The target is an acyl carrier protein from Pseudomonadota, a small protein that holds acyl chains during their synthesis.

Target sequence: MNRVERERIVAFLRERILQRTGLPEARLDNDTPLTDLGIKSVDVVLISGEIEDHFDLEVDPVMMFEYRTVDAVADRLLVLLERA

Starting binder, a 94-residue minibinder: NEPLEGLTEEERDERVQELLIAFFKQPDDSELEVEVDGEEVVMTYKQIKKLFRNNEDIVLKGLDYEFEEGKFSTAEDFIKAFVKEVVRERRKQQ

The site spans the target's helical residues Arg20, Ser41, Val42, Val45, Leu46, Ser48, Gly49, Glu52, Asp53, Pro61, Val62 and Phe65, with Lys40 and Glu58 to Asp60 in loops. All structures and effects here come from comparing computed models, and none is measured. Each step swaps binder residues in the running best, which is initially the starting design.

## Step 1: E9P

Binder Glu9, in helix 1, forms a salt bridge with target Lys40. With E9P, the binder is predicted to bind about as before. Proline makes no lasting contact, so the bridge appears dispensable. The running best is unchanged.

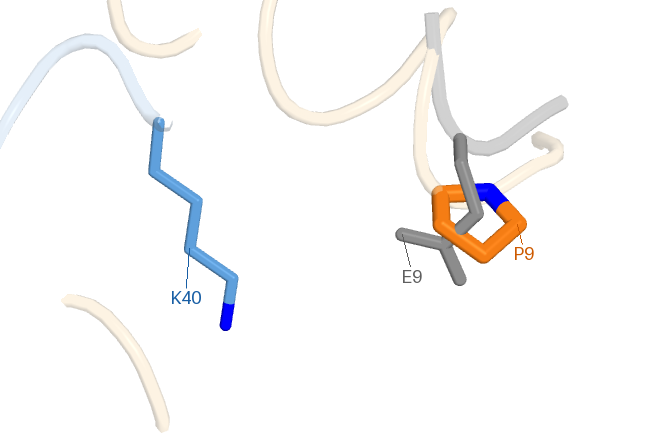
E9P beside target Lys40, with the old side chain gray, the new one orange and target residues blue. Each close-up shows one of several predicted models, with close polar atoms joined by dashes; some don't hold up in repeat predictions, and the text doesn't count them.

## Step 2: L20S+E56D

Binder Leu20, in helix 1, rests on target Ser41, Val45 and Phe65. Binder Glu56, in helix 3, pairs with target Arg20 and lies against Leu46. Predicted binding after L20S+E56D is much weaker. Asp56 keeps both partners, but Ser20 only grazes the target and the binder shifts. Lost hydrophobic bulk is the likelier cause, though the swaps are not separated.

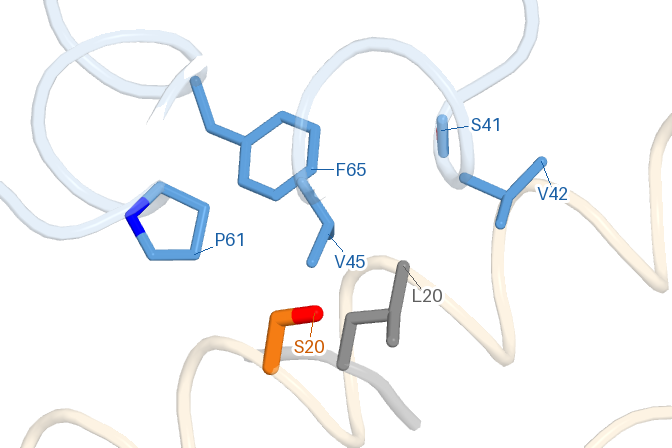
L20S with target Ser41, Val42, Val45, Pro61 and Phe65.

## Step 3: D13T+F52I

Binder Asp13, in helix 1, touches target Lys40 and hydrogen bonds to the side chain and backbone of Ser41. Binder Phe52, in helix 2, covers target Val45. The predicted consequence of D13T+F52I is far worse binding. The model cannot place the binder reliably, and this step alone cannot say which swap is responsible.

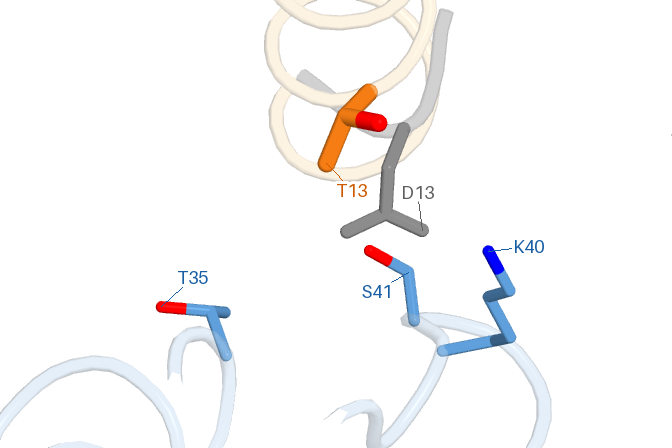
D13T with target Thr35, Lys40 and Ser41.

## Step 4: I21V+E56K

Binder Ile21, in helix 1, contacts target Val62 and Phe65, while Glu56 meets target Arg20 and Leu46. With I21V+E56K, the modelled association seems to hold. Val21 retains only Phe65. Lys56 puts a like charge near Arg20 but still lies against Leu46, suggesting that this packing may matter more than the salt bridge. Neither swap is kept.

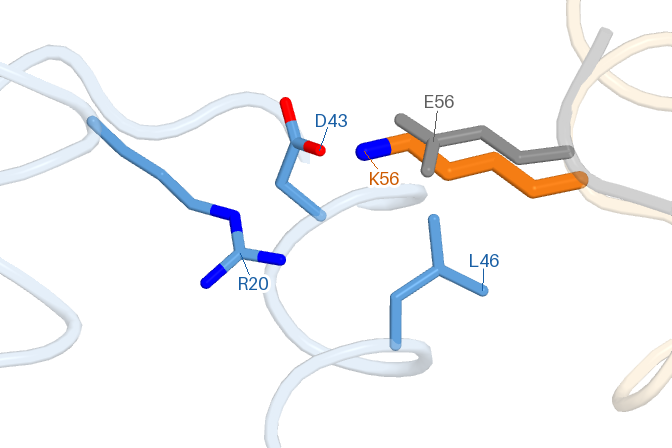
E56K with target Arg20, Asp43 and Leu46.

## Step 5: L7M+F24W

Binder Leu7 sits in a loop with no stable target contact, and Phe24, in helix 1, lies over target Val45 and Pro61. With L7M+F24W in place, the binder is expected to bind better, and this becomes the running best. Met7 stays off the interface, while Trp24 meets the same partners as phenylalanine. Its larger ring plausibly covers them more fully, although it is not tested alone.

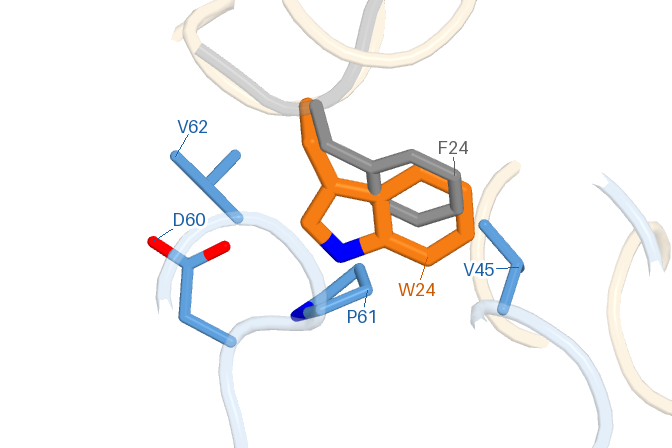
F24W with target Val45, Asp60, Pro61 and Val62.

## Step 6: Q17K

Binder Gln17, in helix 1, hydrogen bonds to target Ser41 and leans on Phe65. Carrying Q17K, the binder is predicted to bind as readily as before. Lysine gives up Ser41 but keeps Phe65, so a long side chain against that ring may be enough. The swap is not adopted.

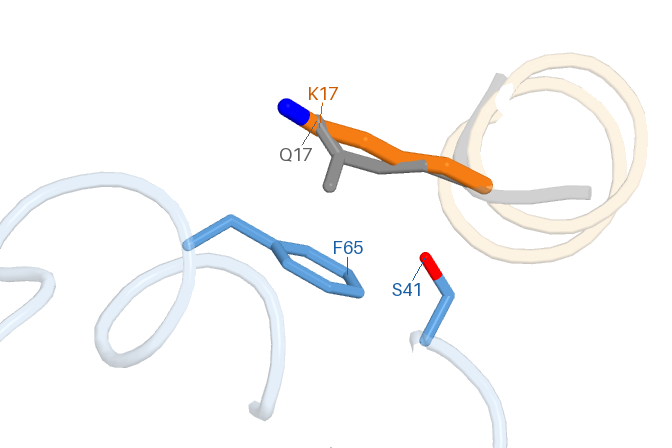
Q17K with target Ser41 and Phe65.

## Step 7: Q17N+I21L

Binder Gln17 touches target Ser41 and Phe65, and Ile21 now touches only Phe65. Computed binding after Q17N+I21L is weaker. Leu21 reaches both Val62 and Phe65, while the shorter Asn17 keeps the Ser41 hydrogen bond but leaves the ring. This fits the idea that packing matters more at position 17, though Leu21 could share the blame.

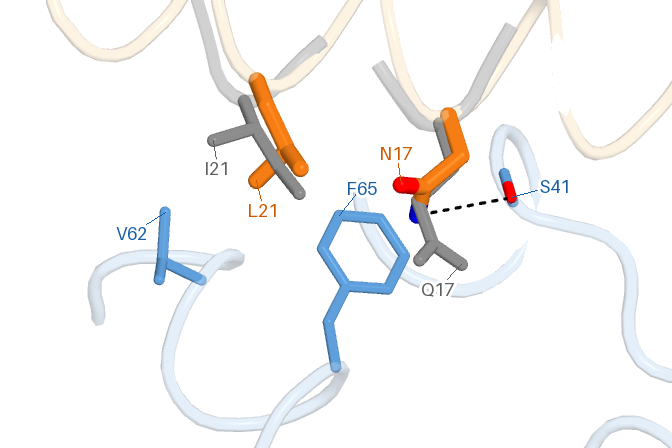
Q17N+I21L with target Ser41, Val62 and Phe65.

## Step 8: E56S

Binder Glu56 bridges to target Arg20 and rests against Leu46, near Asp43. Under E56S, predicted binding worsens. Serine loses the bridge and hardly reaches Leu46. Since lysine was tolerated in step 4, the loss of length probably counts for more than the loss of charge.

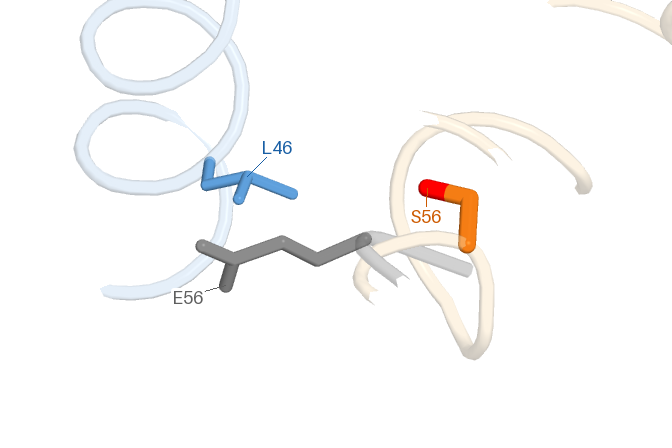
E56S near target Leu46, with the old binder laid onto the new pose.

## Step 9: Q17I+L20K

Binder Gln17 meets target Ser41 and Phe65, and Leu20 sits among Ser41, Val42, Val45 and Phe65. With Q17I+L20K, the modelled association seems to deteriorate sharply, and no dependable arrangement emerges. Burying a lysine charge in this largely nonpolar patch would be costly, but Ile17 may also contribute.

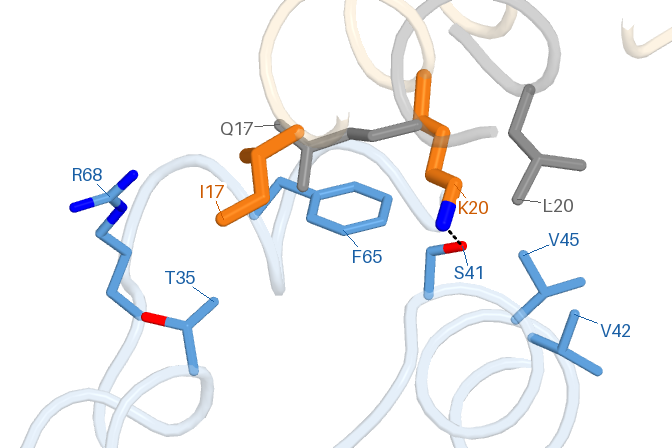
Q17I+L20K with target Ser41, Val42, Val45 and Phe65.

## Step 10: Q17V+R53V

Binder Gln17 contacts target Ser41 and Phe65. Binder Arg53, in helix 2, lies over target Gly49, pairs with Glu52 and hydrogen bonds to Ser48 and the Val59 backbone. With Q17V+R53V in place, the binder is expected to bind far worse, and its position becomes uncertain. Valine is short and its side chain cannot hydrogen bond, which could hurt at either position.

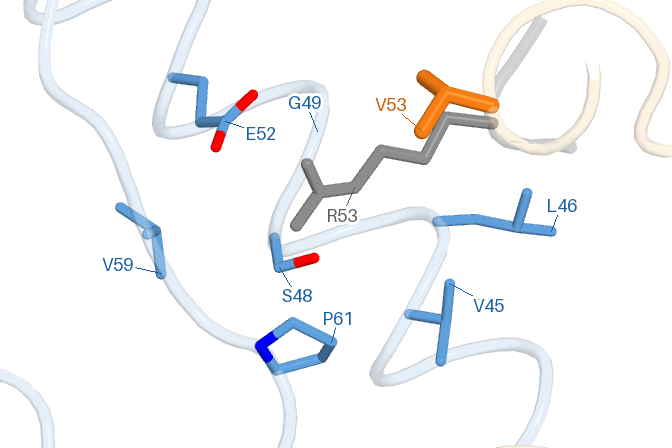
R53V near target Ser48, Gly49, Glu52 and Val59, with the variant laid onto the earlier design's pose.

## Step 11: D13T

Binder Asp13 sits against target Lys40 and hydrogen bonds to Ser41, at the start of a target helix. With D13T alone, the binder is predicted to bind far less readily. Again it has no reliable placement, so this swap could account for step 3 by itself. A carboxylate suits the exposed backbone NH groups at a helix start, and neutral, branched threonine is probably a poor substitute.

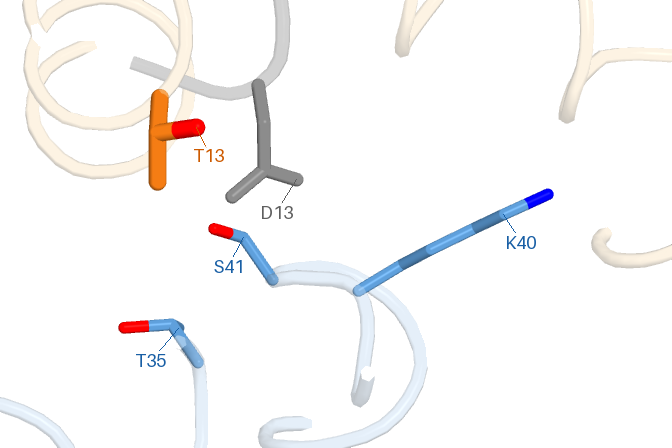
D13T with target Thr35, Lys40 and Ser41.

## Step 12: L20A

Binder Leu20 fills the space between target Ser41, Val42, Val45 and Phe65. Predicted binding after L20A is much weaker. Alanine retains only Phe65, binder Ile21 loses that ring, and binder Val16 gains contact with Ser41 and Val42 without making up the loss. Position 20 appears to need hydrophobic bulk, as step 2 suggested.

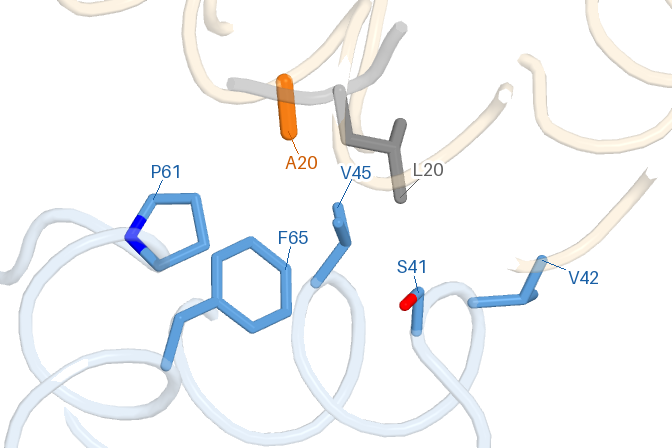
L20A with target Ser41, Val42, Val45, Pro61 and Phe65.

## Step 13: W24I

Binder Trp24 spans target Val45 and Pro61. The computed effect of W24I is a steep fall in binding. Isoleucine reaches only Pro61, and binder Gln17 and Arg53 lose their hydrogen bonds to target Ser41 and Ser48. Hydrophobicity alone seems insufficient here, since both aromatic residues cover a breadth that isoleucine cannot.

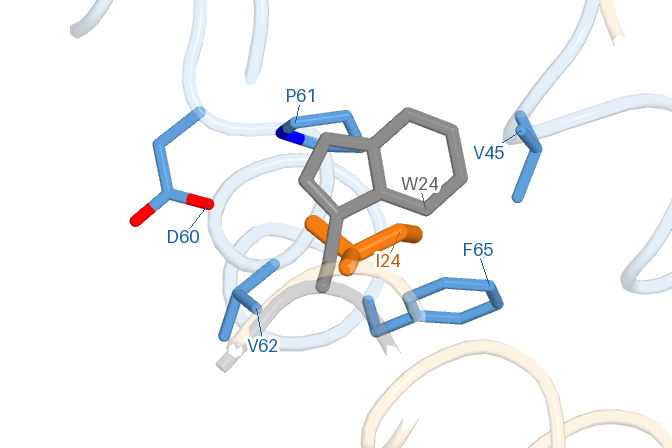
W24I with target Val45, Asp60, Pro61, Val62 and Phe65.

## Step 14: D13E+E56D

Binder Asp13 engages target Lys40 and Ser41, and Glu56 engages Arg20 and Leu46. With D13E+E56D, the predicted association seems to deteriorate greatly, although both charges are preserved. Glu13 still hydrogen bonds to Ser41 but packs less closely, and Asp56 falls out of contact. Side-chain length may matter at either position, and the pair does not reveal which.

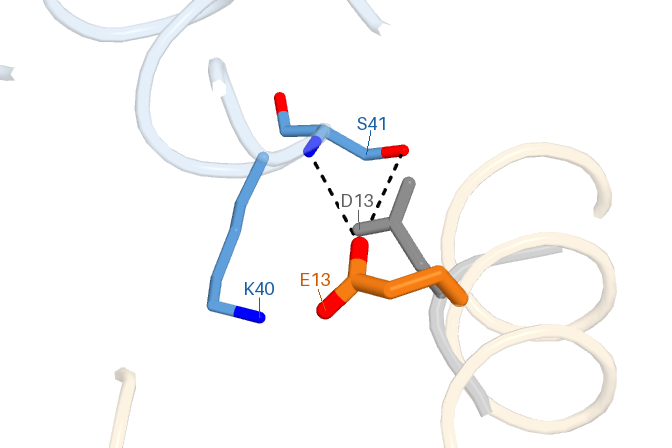
D13E with target Lys40 and Ser41.

## Step 15: R53Q+N54R

Binder Arg53 contacts target Ser48, Gly49, Glu52 and Val59, while its helix 2 neighbour Asn54 has no regular partner. With R53Q+N54R in place, the binder is expected to bind better, giving a new running best.

Gln53 hydrogen bonds to target Ser48, Glu52 and the Val59 backbone, and Arg54 forms salt bridges with Glu52 and Asp53. Binder Lys46 and Lys50 also pair with target Glu58 and Glu52, respectively, although binder Asp28 comes near Glu58. The gain probably reflects a better match to this acidic patch, and belongs to the two swaps together.

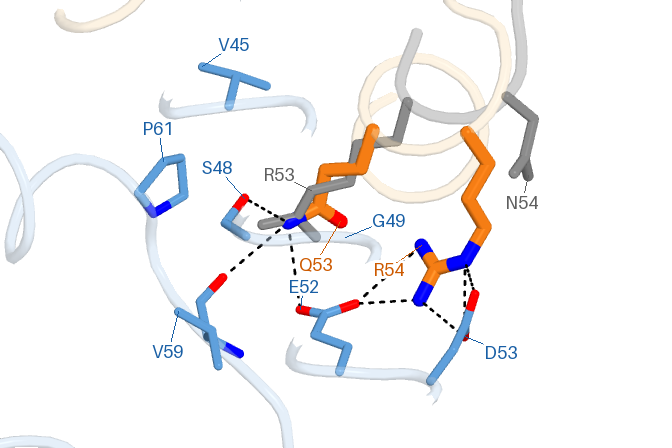
R53Q+N54R with target Ser48, Gly49, Glu52, Asp53 and Val59.

## Step 16: D13L+E56I

Binder Asp13 holds target Lys40 and Ser41, and Glu56 meets Arg20 and Leu46. Carrying D13L+E56I, the binder is predicted to bind far less readily, and the model finds no convincing complex. Leucine cannot replace the hydrogen bonds of aspartate, which fits step 11, but the share due to Ile56 is unknown.

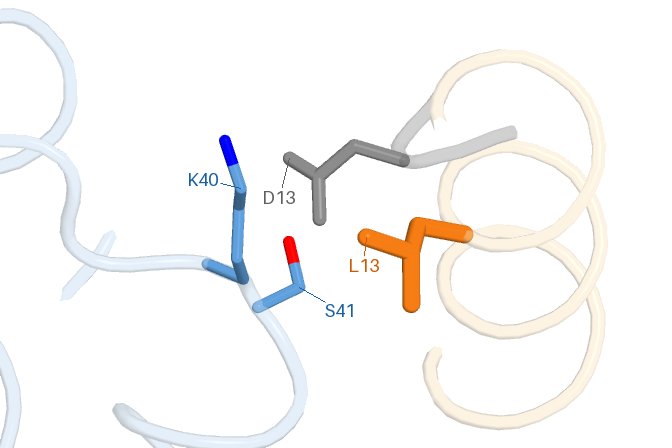
D13L with target Lys40 and Ser41.

## Step 17: V59F

The binder's Val59, in helix 3, only brushes target Val42. Modelled binding after V59F is much weaker. Phenylalanine finds no lasting target contact, while binder Lys46 and Lys50 lose their salt bridges and Gln53 loses its bond to target Ser48. The ring may disturb the packing of the binder's own helices, though the contacts do not establish this.

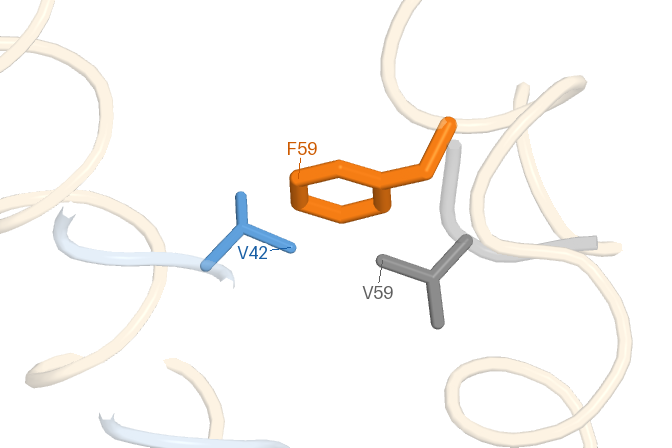
V59F near target Val42.

## Step 18: L20I

Binder Leu20 now rests on target Ser41, Val45 and Phe65. Under L20I, predicted binding improves, and the swap is kept. Isoleucine has the same partners, binder Val16 gains target Ser41 and Ile21 regains Val62, while Gln17 loses its Ser41 hydrogen bond. The same bulk with different branching may let helix 1 seat more snugly.

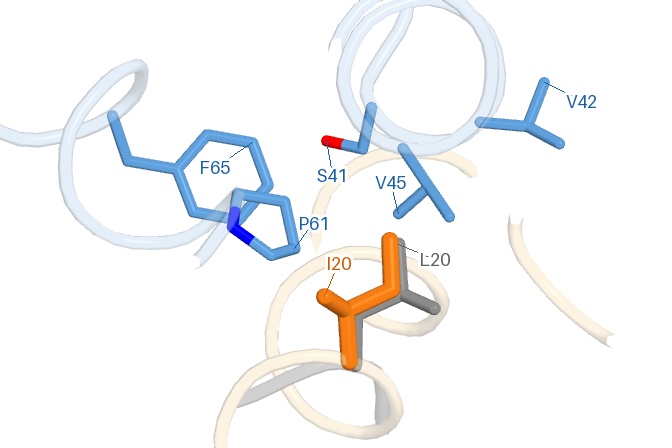
L20I with target Ser41, Val42, Val45, Pro61 and Phe65.

## What the target wants

The best design carries L7M+L20I+F24W+R53Q+N54R. It is predicted to bind far better than the start, with a confidently modelled interface.

Final sequence: NEPLEGMTEEERDERVQELIIAFWKQPDDSELEVEVDGEEVVMTYKQIKKLFQRNEDIVLKGLDYEFEEGKFSTAEDFIKAFVKEVVRERRKQQ

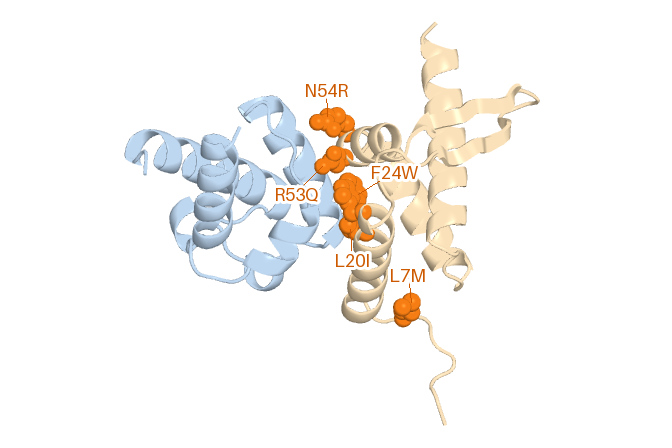
The final complex, with the target pale blue, the binder pale orange and side chains that differ from the start as orange spheres.

The predictions favor a binder whose helix 1 combines a polar anchor with hydrophobic cover. That means Asp13 against target Ser41, isoleucine or next best leucine at position 20 against Val45 and Phe65, and an aromatic at 24, probably best tryptophan, across Val45 and Pro61. Binder position 17 seems to need the reach to touch target Phe65, while position 9 can give up its salt bridge.

On helix 2, they favor Gln53 and Arg54 together, offering hydrogen bonds and positive charge to target Ser48, Glu52 and Asp53. On helix 3, position 56 appears to want a long side chain against target Leu46, with charge less important.

The models argue against replacing binder Asp13, putting a small or probably a charged residue at 20, trading the ring at 24 for isoleucine, shortening 56, or placing a bulky aromatic at 59.